# A nanobody against an ArsR family regulator

A tryptophan stands out from one helix of the target, an ArsR family transcriptional regulator from Betaproteobacteria. The binder is a nanobody whose loops, CDR1 to CDR3, meet this helix and its surroundings.

Target sequence: MKYVDVTRAILEALAAVHPRGIHAEALAALVSCEEPALRKELWLLKETGAVERSGATEVCITNAAMRTLRRSPPQT

Starting nanobody: QVQLVESGGGLVQAGGSLRLSCAASGRTSSIKVMGWFRQAPGKERDIVAAISINEPSTYYADSVKGRFTISRDNAKNTVYLQMNSLKPEDTAVYYCNAIPFNFTTAQLEMSWGQGTQVTVSS

The predicted pose of the binder on its target:
């Protein structure tokens, strides 16, 4: 499922640097996602509580989403 | 389960306007985002607009910015899509959706309505 894979890839990348954030442009490169699609995904993740803004240009994963990833280990 | 009922679609000439409505019922307390996707024949379903239920935050696809406006009425669990300056390219079935993040599966979960047809003639 393509939509599910992009979401998980974003969360895993953010989890790797938690509690720090990642600049959105750097995140697009890390998950191999086009910037408009990434912008949509990050907006959805932010508004649903999985991601939060860190400063002006960075995003980070929330503690709630971190706990969920630990229950569902990342896949590479 | 969340039940979503779309209405307001129809046939309209290019340059015209339509207003879509989507009422949510059932287990609505976990809904954080409601929005609209559309699917034209032979195309994938694609996002049009979305609105946060609890924050003054909206998202628009680039193809509809400045023409479409999403709004909400939380008392009725209803979102609206005002579509102005319609083009033939906007012809599609419009689906309402409701989106929680599933903190058990680490996934965005989408609930979908049955869709409403919008046809824009030139």
């Amino acid at each position: 499922m393509k939509y599910v894979d992009v979401t998980r890839a974003i969360l895993e990348a953010l989890a790797a640097v938690h509690p720090r954030g990642i600049h959105a442009e750097a995140l697009a490169a890390l998950v191999s996602c086009e910037e408009p699609a990434l912008r949509k995904e990050l907006w959805l993740l932010k508004e649903t509580g999985a991601v939060e803004r860190s400063g002006a240009t960075e995003v980070c994963i929330t503690n709630a989403a971190m706990r969920t990833l630990r229950r569902s280990p990342p896949q590479t | 389960q969340v039940q979503l009922v779309e209405s307001g679609g129809g046939l309209v000439q290019a340059g015209g306007s339509l207003r879509l409505s989507c009422a949510a019922s059932g287990r609505t307390s976990s809904i954080k985002v409601m929005g609209w996707f559309r699917q034209a024949p032979g195309k994938e379903r694609d996002i049009v607009a979305a609105i946060s239920i609890n924050e003054p935050s909206t998202y628009y696809a680039d193809s509809v910015k400045g023409r479409f406006t999403i709004s909400r009425d939380n008392a009725k669990n209803t979102v609206y899509l005002q579509m102005n300056s319609l083009k033939p390219e906007d012809t599609a079935v419009y689906y309402c959706n409701a989106i929680p993040f599933n903190f058990t599966t680490a996934q965005l979960e989408m609930s979908w309505g049955q869709g409403t047809q919008v046809t824009v003639s030139s």

All structures and binding changes here come from a computer model, and none is measured. Numbering runs sequentially along each chain, without an antibody scheme. Every mutation is in the binder, and each candidate is built on and compared with the reference, the best design so far.

## The CDR3 and CDR2 contacts

How would Phe103Asp change the binder's engagement with the target? This CDR3 ring rests against target Gly49, Ala64 and Ala65, and its backbone hydrogen-bonds to Thr68.

Prediction: It weakens engagement. The model finds no convincing placement for the binder. These small, uncharged neighbours probably offer a carboxylate little in return for shedding its water.

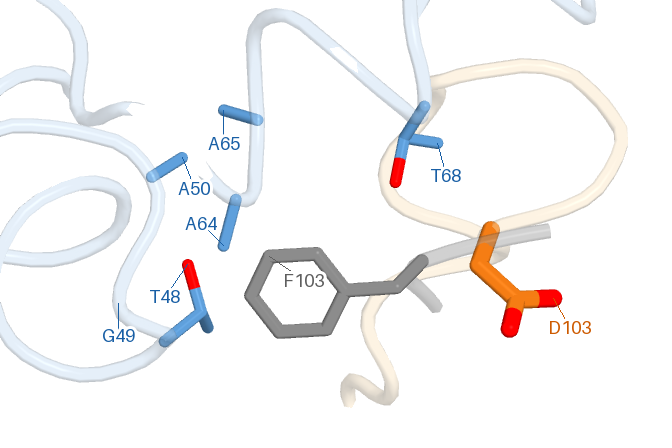
Phe103Asp near target Gly49, Ala64, Ala65 and Thr68, with the old side chain gray, the new one orange and target residues blue. Each close-up shows one of several predicted models, with close polar atoms joined by dashes; the text follows the consensus of the predictions, so the two can differ.

Does Tyr59Glu gain or lose affinity? The CDR2 tyrosine lies against target Arg39, Lys40 and Trp43.

Prediction: Neither; computed affinity is about the same, and the reference stays. Glu59 forms a salt bridge with target Arg39 and still touches Trp43. Binder Ile99 gains contact with target Leu44, while binder Ile47 leaves Lys40 and binder Ser57 loses its hydrogen bond to Glu47. Gains and losses seem to cancel.

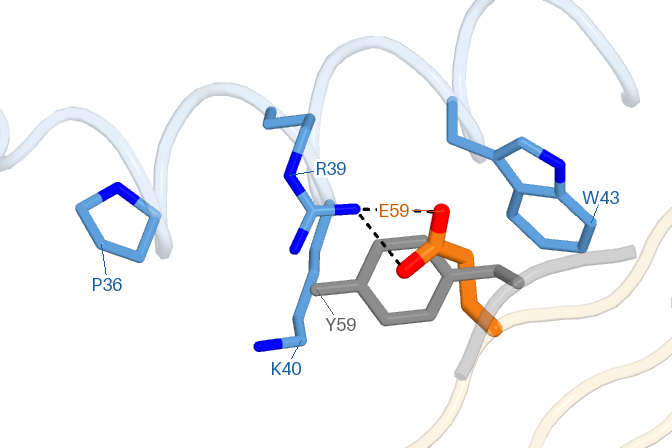
Tyr59Glu beside target Arg39, Lys40 and Trp43.

Is Leu108Ala an upgrade over the reference? This CDR3 leucine nestles among target Thr7, Leu44, Leu45 and Thr48.

Prediction: No, it's a downgrade, with no reliable binding pose. A methyl group likely leaves this hydrophobic patch underfilled.

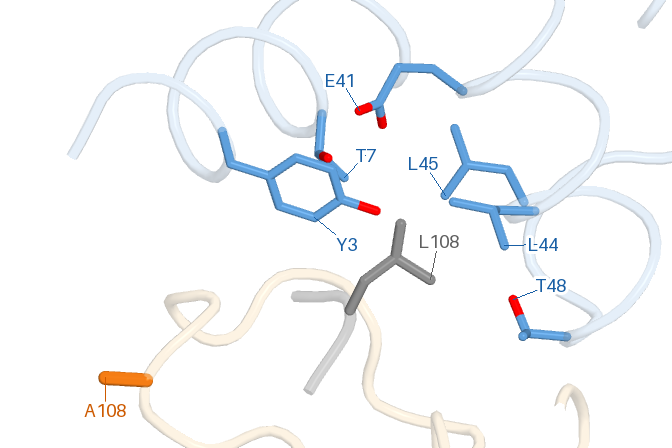
Leu108Ala laid onto the earlier design's pose, near target Thr7, Leu44, Leu45 and Thr48.

Is binding preserved, improved or reduced following Tyr59Gln, which again removes the ring lying against target Arg39, Lys40 and Trp43?

Prediction: Reduced, and the binder's position becomes uncertain. Glutamine is about the size of glutamate but neutral, which suggests that losing the ring is tolerable when a salt bridge compensates.

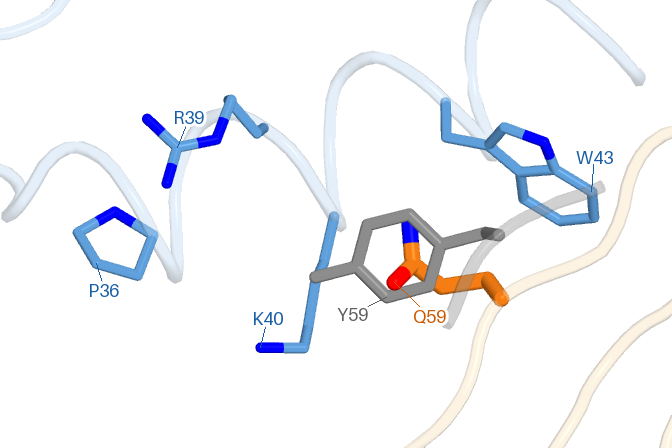
Tyr59Gln beside target Arg39, Lys40 and Trp43.

Is Asn102Phe predicted to strengthen or weaken binding? The CDR3 asparagine only grazes target Thr68.

Prediction: It weakens binding, and no dependable pose emerges. So faint an original contact does not explain this, though a bulky ring might disturb the loop's shape.

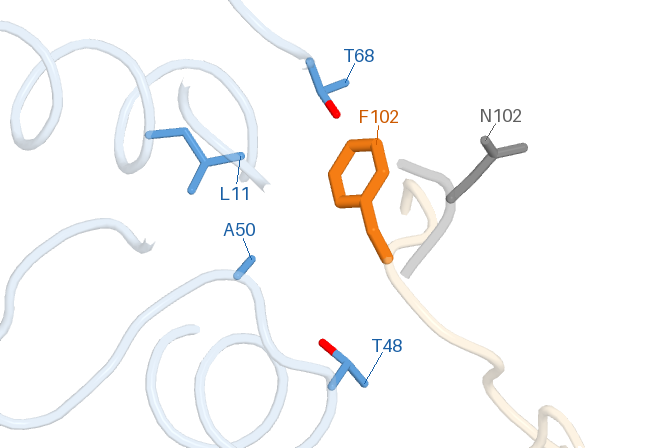
Asn102Phe laid onto the earlier design's pose, near target Leu11, Thr48, Ala50 and Thr68.

How would Ile99Thr/Phe101Asn/Phe103Ile change engagement? In CDR3, Ile99 brushes target Leu44 and Thr48, Phe101 sits against target Leu11, Leu45, Thr48 and Ala50, and Phe103 covers target Gly49, Ala64 and Ala65.

Prediction: It weakens engagement, leaving the model unsure where the binder sits. Removing two rings from a largely nonpolar surface is a plausible cause, but no single mutation can be blamed.

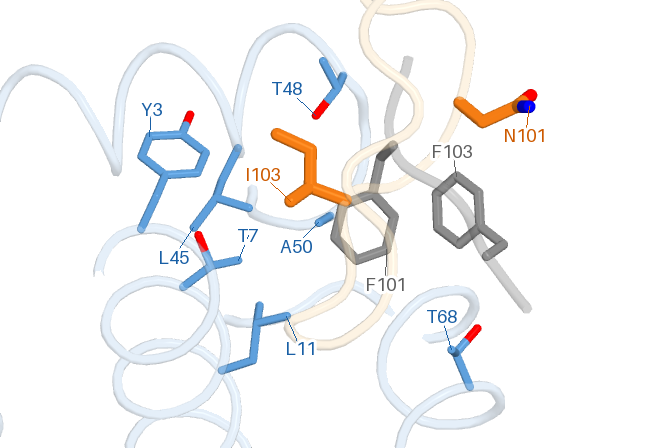
Phe103Ile and Phe101Asn laid onto the earlier design's pose, near target Leu11, Leu45, Thr48, Ala50 and Thr68.

## CDR2 beside the target's Glu47

Does Glu55Arg gain or lose affinity? This CDR2 glutamate makes glancing contact with target Glu47.

Prediction: It gains affinity and becomes the reference. Arg55 forms a salt bridge with target Glu47. Replacing a like-charged neighbour with an opposite charge apparently outweighs the arginine's closeness to the positive target Lys46.

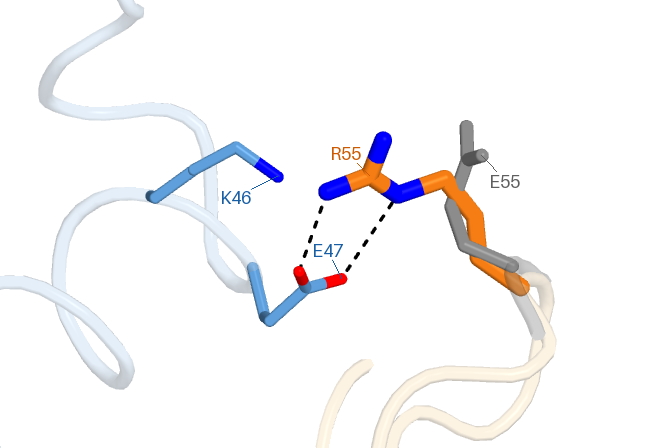
Glu55Arg beside target Lys46 and Glu47.

## The middle of CDR3

Is Asn102Gly/Phe103Tyr/Thr104Trp an upgrade? Asn102 skims target Thr68, Phe103 covers target Gly49, Ala64 and Ala65, and the backbone of Thr104 hydrogen-bonds to target Ser72.

Prediction: Yes, it's a large upgrade, and all three mutations join Arg55 in the reference. The pose shifts. Trp104 settles among target Thr7, Leu11, Leu45, Ala50 and Ala65, hydrogen-bonding to Thr68 and, through its backbone, to Arg8. Tyr103 now meets target Thr7, Leu45 and Thr48, while binder Phe101 leaves Leu11, Leu45 and Thr48 for Gly49, Ala64 and Thr68.

Gly102 makes no lasting contact but may let the loop bend. Three rings probably cover this surface better than two, although this candidate alone cannot apportion the credit.

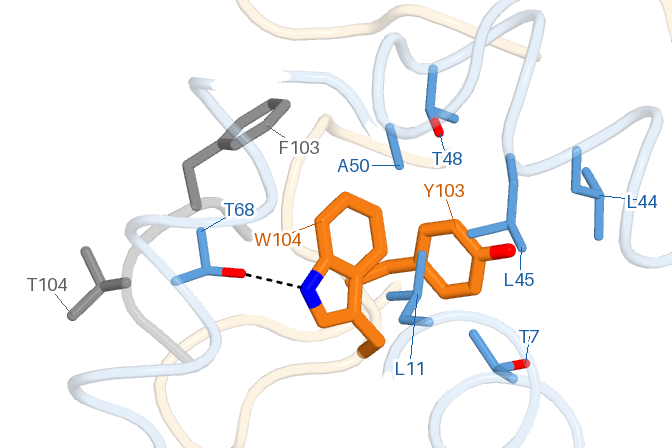
Phe103Tyr and Thr104Trp near target Thr7, Leu11, Leu45, Thr48 and Thr68, with the old binder laid onto the new pose.

Is binding preserved, improved or reduced following Trp104Thr? This restores the original residue where the indole spans target Thr7, Leu11, Leu45, Ala50 and Ala65.

Prediction: Greatly reduced. Thr104 holds no stable contact, and binder Phe101 loses target Thr68. This isolates the tryptophan as essential to the rearranged loop's predicted binding, probably because it fills space that threonine cannot.

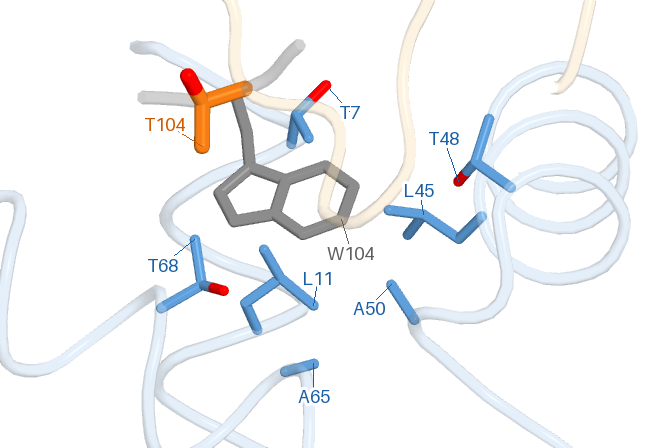
Trp104Thr among target Thr7, Leu11, Leu45, Ala50, Ala65 and Thr68.

## In and around the contact patches

Is Ala50Ser predicted to strengthen or weaken binding? The binder's Ala50, in CDR2, presses against target Trp43.

Prediction: It weakens binding sharply. Ser50 still touches target Trp43, and binder Trp104 loses its backbone hydrogen bond to Arg8. These contacts hardly explain so large a drop, but burying a hydroxyl against the ring may be costly.

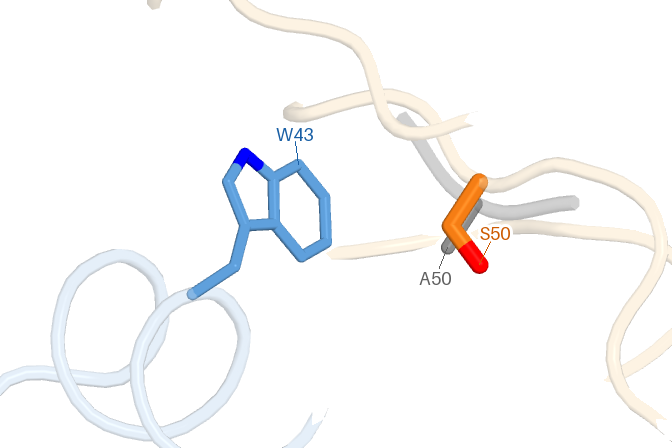
Ala50Ser against target Trp43.

How would Phe101Tyr change engagement? This CDR3 ring now lies across target Gly49, Ala64, Ala65 and Thr68.

Prediction: It weakens engagement greatly. Tyr101 trades those contacts for target Thr48, binder Trp104 loses Leu45, and binder Val33 loses Glu47. The added hydroxyl seems to keep the ring from sitting as phenylalanine does.

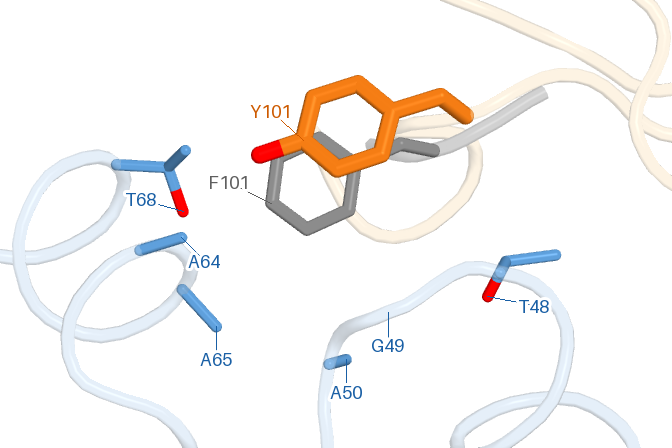
Phe101Tyr near target Thr48, Gly49, Ala64, Ala65 and Thr68.

Does Leu108Gln gain or lose affinity? Since the pose shifted, this CDR3 leucine has had no consistent contact with the target.

Prediction: It gains affinity, and Gln108 is carried forward. The glutamine also stays clear of the target. Binder Phe101 adds target Ala50, Tyr103 hydrogen-bonds to Glu41, and Trp104 leans on Thr68 while losing its hydrogen bonds to Arg8 and Thr68. The benefit looks indirect: leucine's bulk seemed useful while it touched the target, whereas a polar side chain may suit the position now.

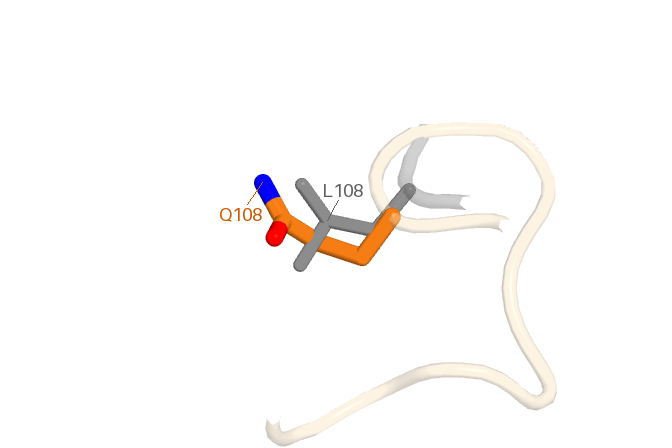
Leu108Gln, with no target residue close enough to draw.

Is Ser52Ala an upgrade? The CDR2 serine touches target Glu47 and hydrogen-bonds to it.

Prediction: No, it's a sideways move, so the reference stays. Ala52 keeps the contact without the bond. Binder Trp104 regains its hydrogen bond to target Thr68, while Tyr103 loses its bond to Glu41. The hydroxyl appears dispensable, perhaps because target Glu47 has other partners.

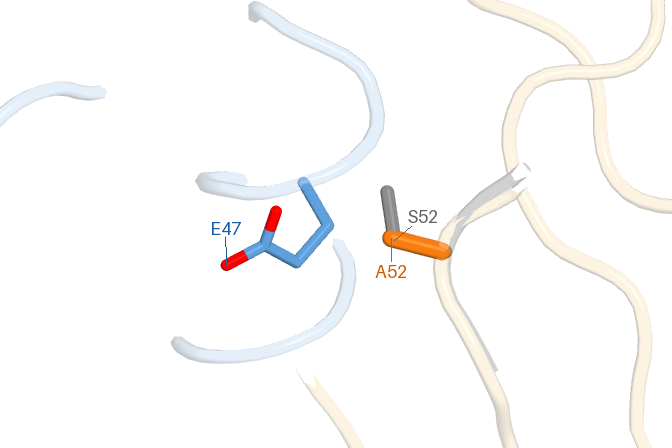
Ser52Ala beside target Glu47.

Is binding preserved, improved or reduced following Glu109Tyr, at a CDR3 position with no regular hold on the target?

Prediction: Preserved, and the mutation is not kept. Tyr109 finds no lasting partner either. Binder Tyr103 lets go of target Glu41 and Leu44, and Trp104 swaps its packing against Thr68 for a hydrogen bond. A ring with nothing to cover apparently adds little.

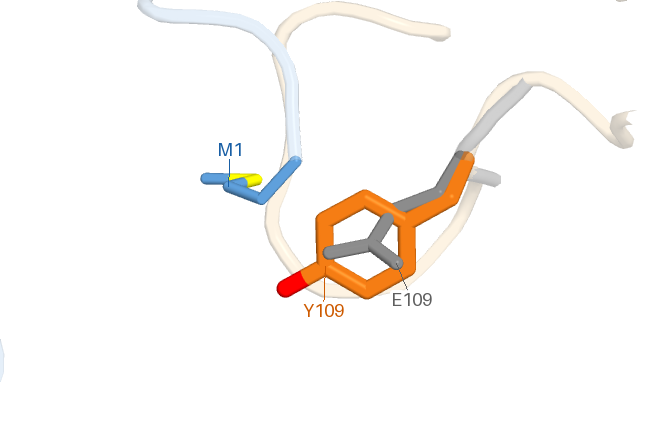
Glu109Tyr near target Met1.

Is Arg55Lys/Pro100Ile/Phe101Tyr predicted to strengthen or weaken binding? Arg55 pairs with target Glu47 near Lys46, Pro100 brushes target Thr48, and Phe101 covers target Gly49, Ala50, Ala64, Ala65 and Thr68.

Prediction: It weakens binding markedly. Lys55 keeps the salt bridge and Ile100 the light touch, while binder Val33 loses target Glu47. Tyr101 rests on target Gly49 and Ala64 and hydrogen-bonds to the backbones of Ala64 and Ala65, but covers fewer residues. It is the likeliest cause, given its poor showing alone, though the other mutations may contribute.

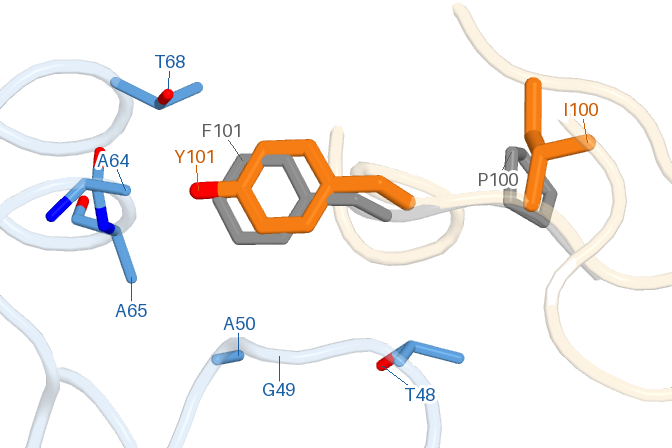
Phe101Tyr and Pro100Ile near target Thr48, Gly49, Ala64, Ala65 and Thr68.

How would Ile53Ala change engagement? This CDR2 isoleucine has no persistent contact with the target.

Prediction: It leaves engagement about the same, and the reference stays. Ala53 likewise makes no lasting contact, so there is probably little to lose.

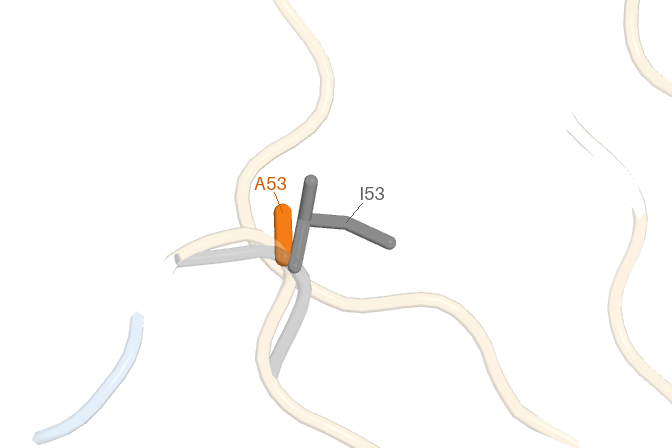
Ile53Ala, with no target residue close enough to draw.

## What the target wants

The best design carries Glu55Arg/Asn102Gly/Phe103Tyr/Thr104Trp/Leu108Gln. It is predicted to bind far better than the starting nanobody, with moderate confidence in the modelled interface.

Final sequence: QVQLVESGGGLVQAGGSLRLSCAASGRTSSIKVMGWFRQAPGKERDIVAAISINRPSTYYADSVKGRFTISRDNAKNTVYLQMNSLKPEDTAVYYCNAIPFGYWTAQQEMSWGQGTQVTVSS

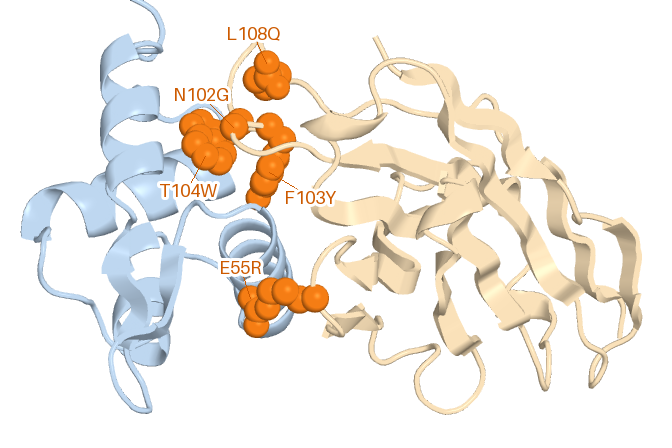
The whole final complex, with the target pale blue, the binder pale orange and side chains that differ from the start as orange spheres.

The predictions favor three aromatic CDR3 side chains on the target's largely nonpolar patch. Binder Trp104 fills the space around target Leu11 and Leu45, Phe101 covers the small residues around Gly49 and Ala64, and Tyr103 lies against Leu44 and Leu45 while reaching Glu41. Gly102 and Tyr103 arrive together with Trp104, so their separate value is unknown. In this arrangement, the computed results prefer polar glutamine to leucine at binder position 108, off the interface.

In CDR2, the predictions favor a small nonpolar residue at position 50 against target Trp43, a positive charge at 55 facing Glu47, and tyrosine or glutamate at 59 near Arg39. Binder positions 52, 53 and 109 tolerate the substitutions tried.

The predictions argue against adding a hydroxyl at binder position 50 or 101 and against shrinking Trp104. In the starting pose, they also disfavor aspartate at 103, phenylalanine at 102, glutamine at 59 and trimming Leu108 while it still touches the target.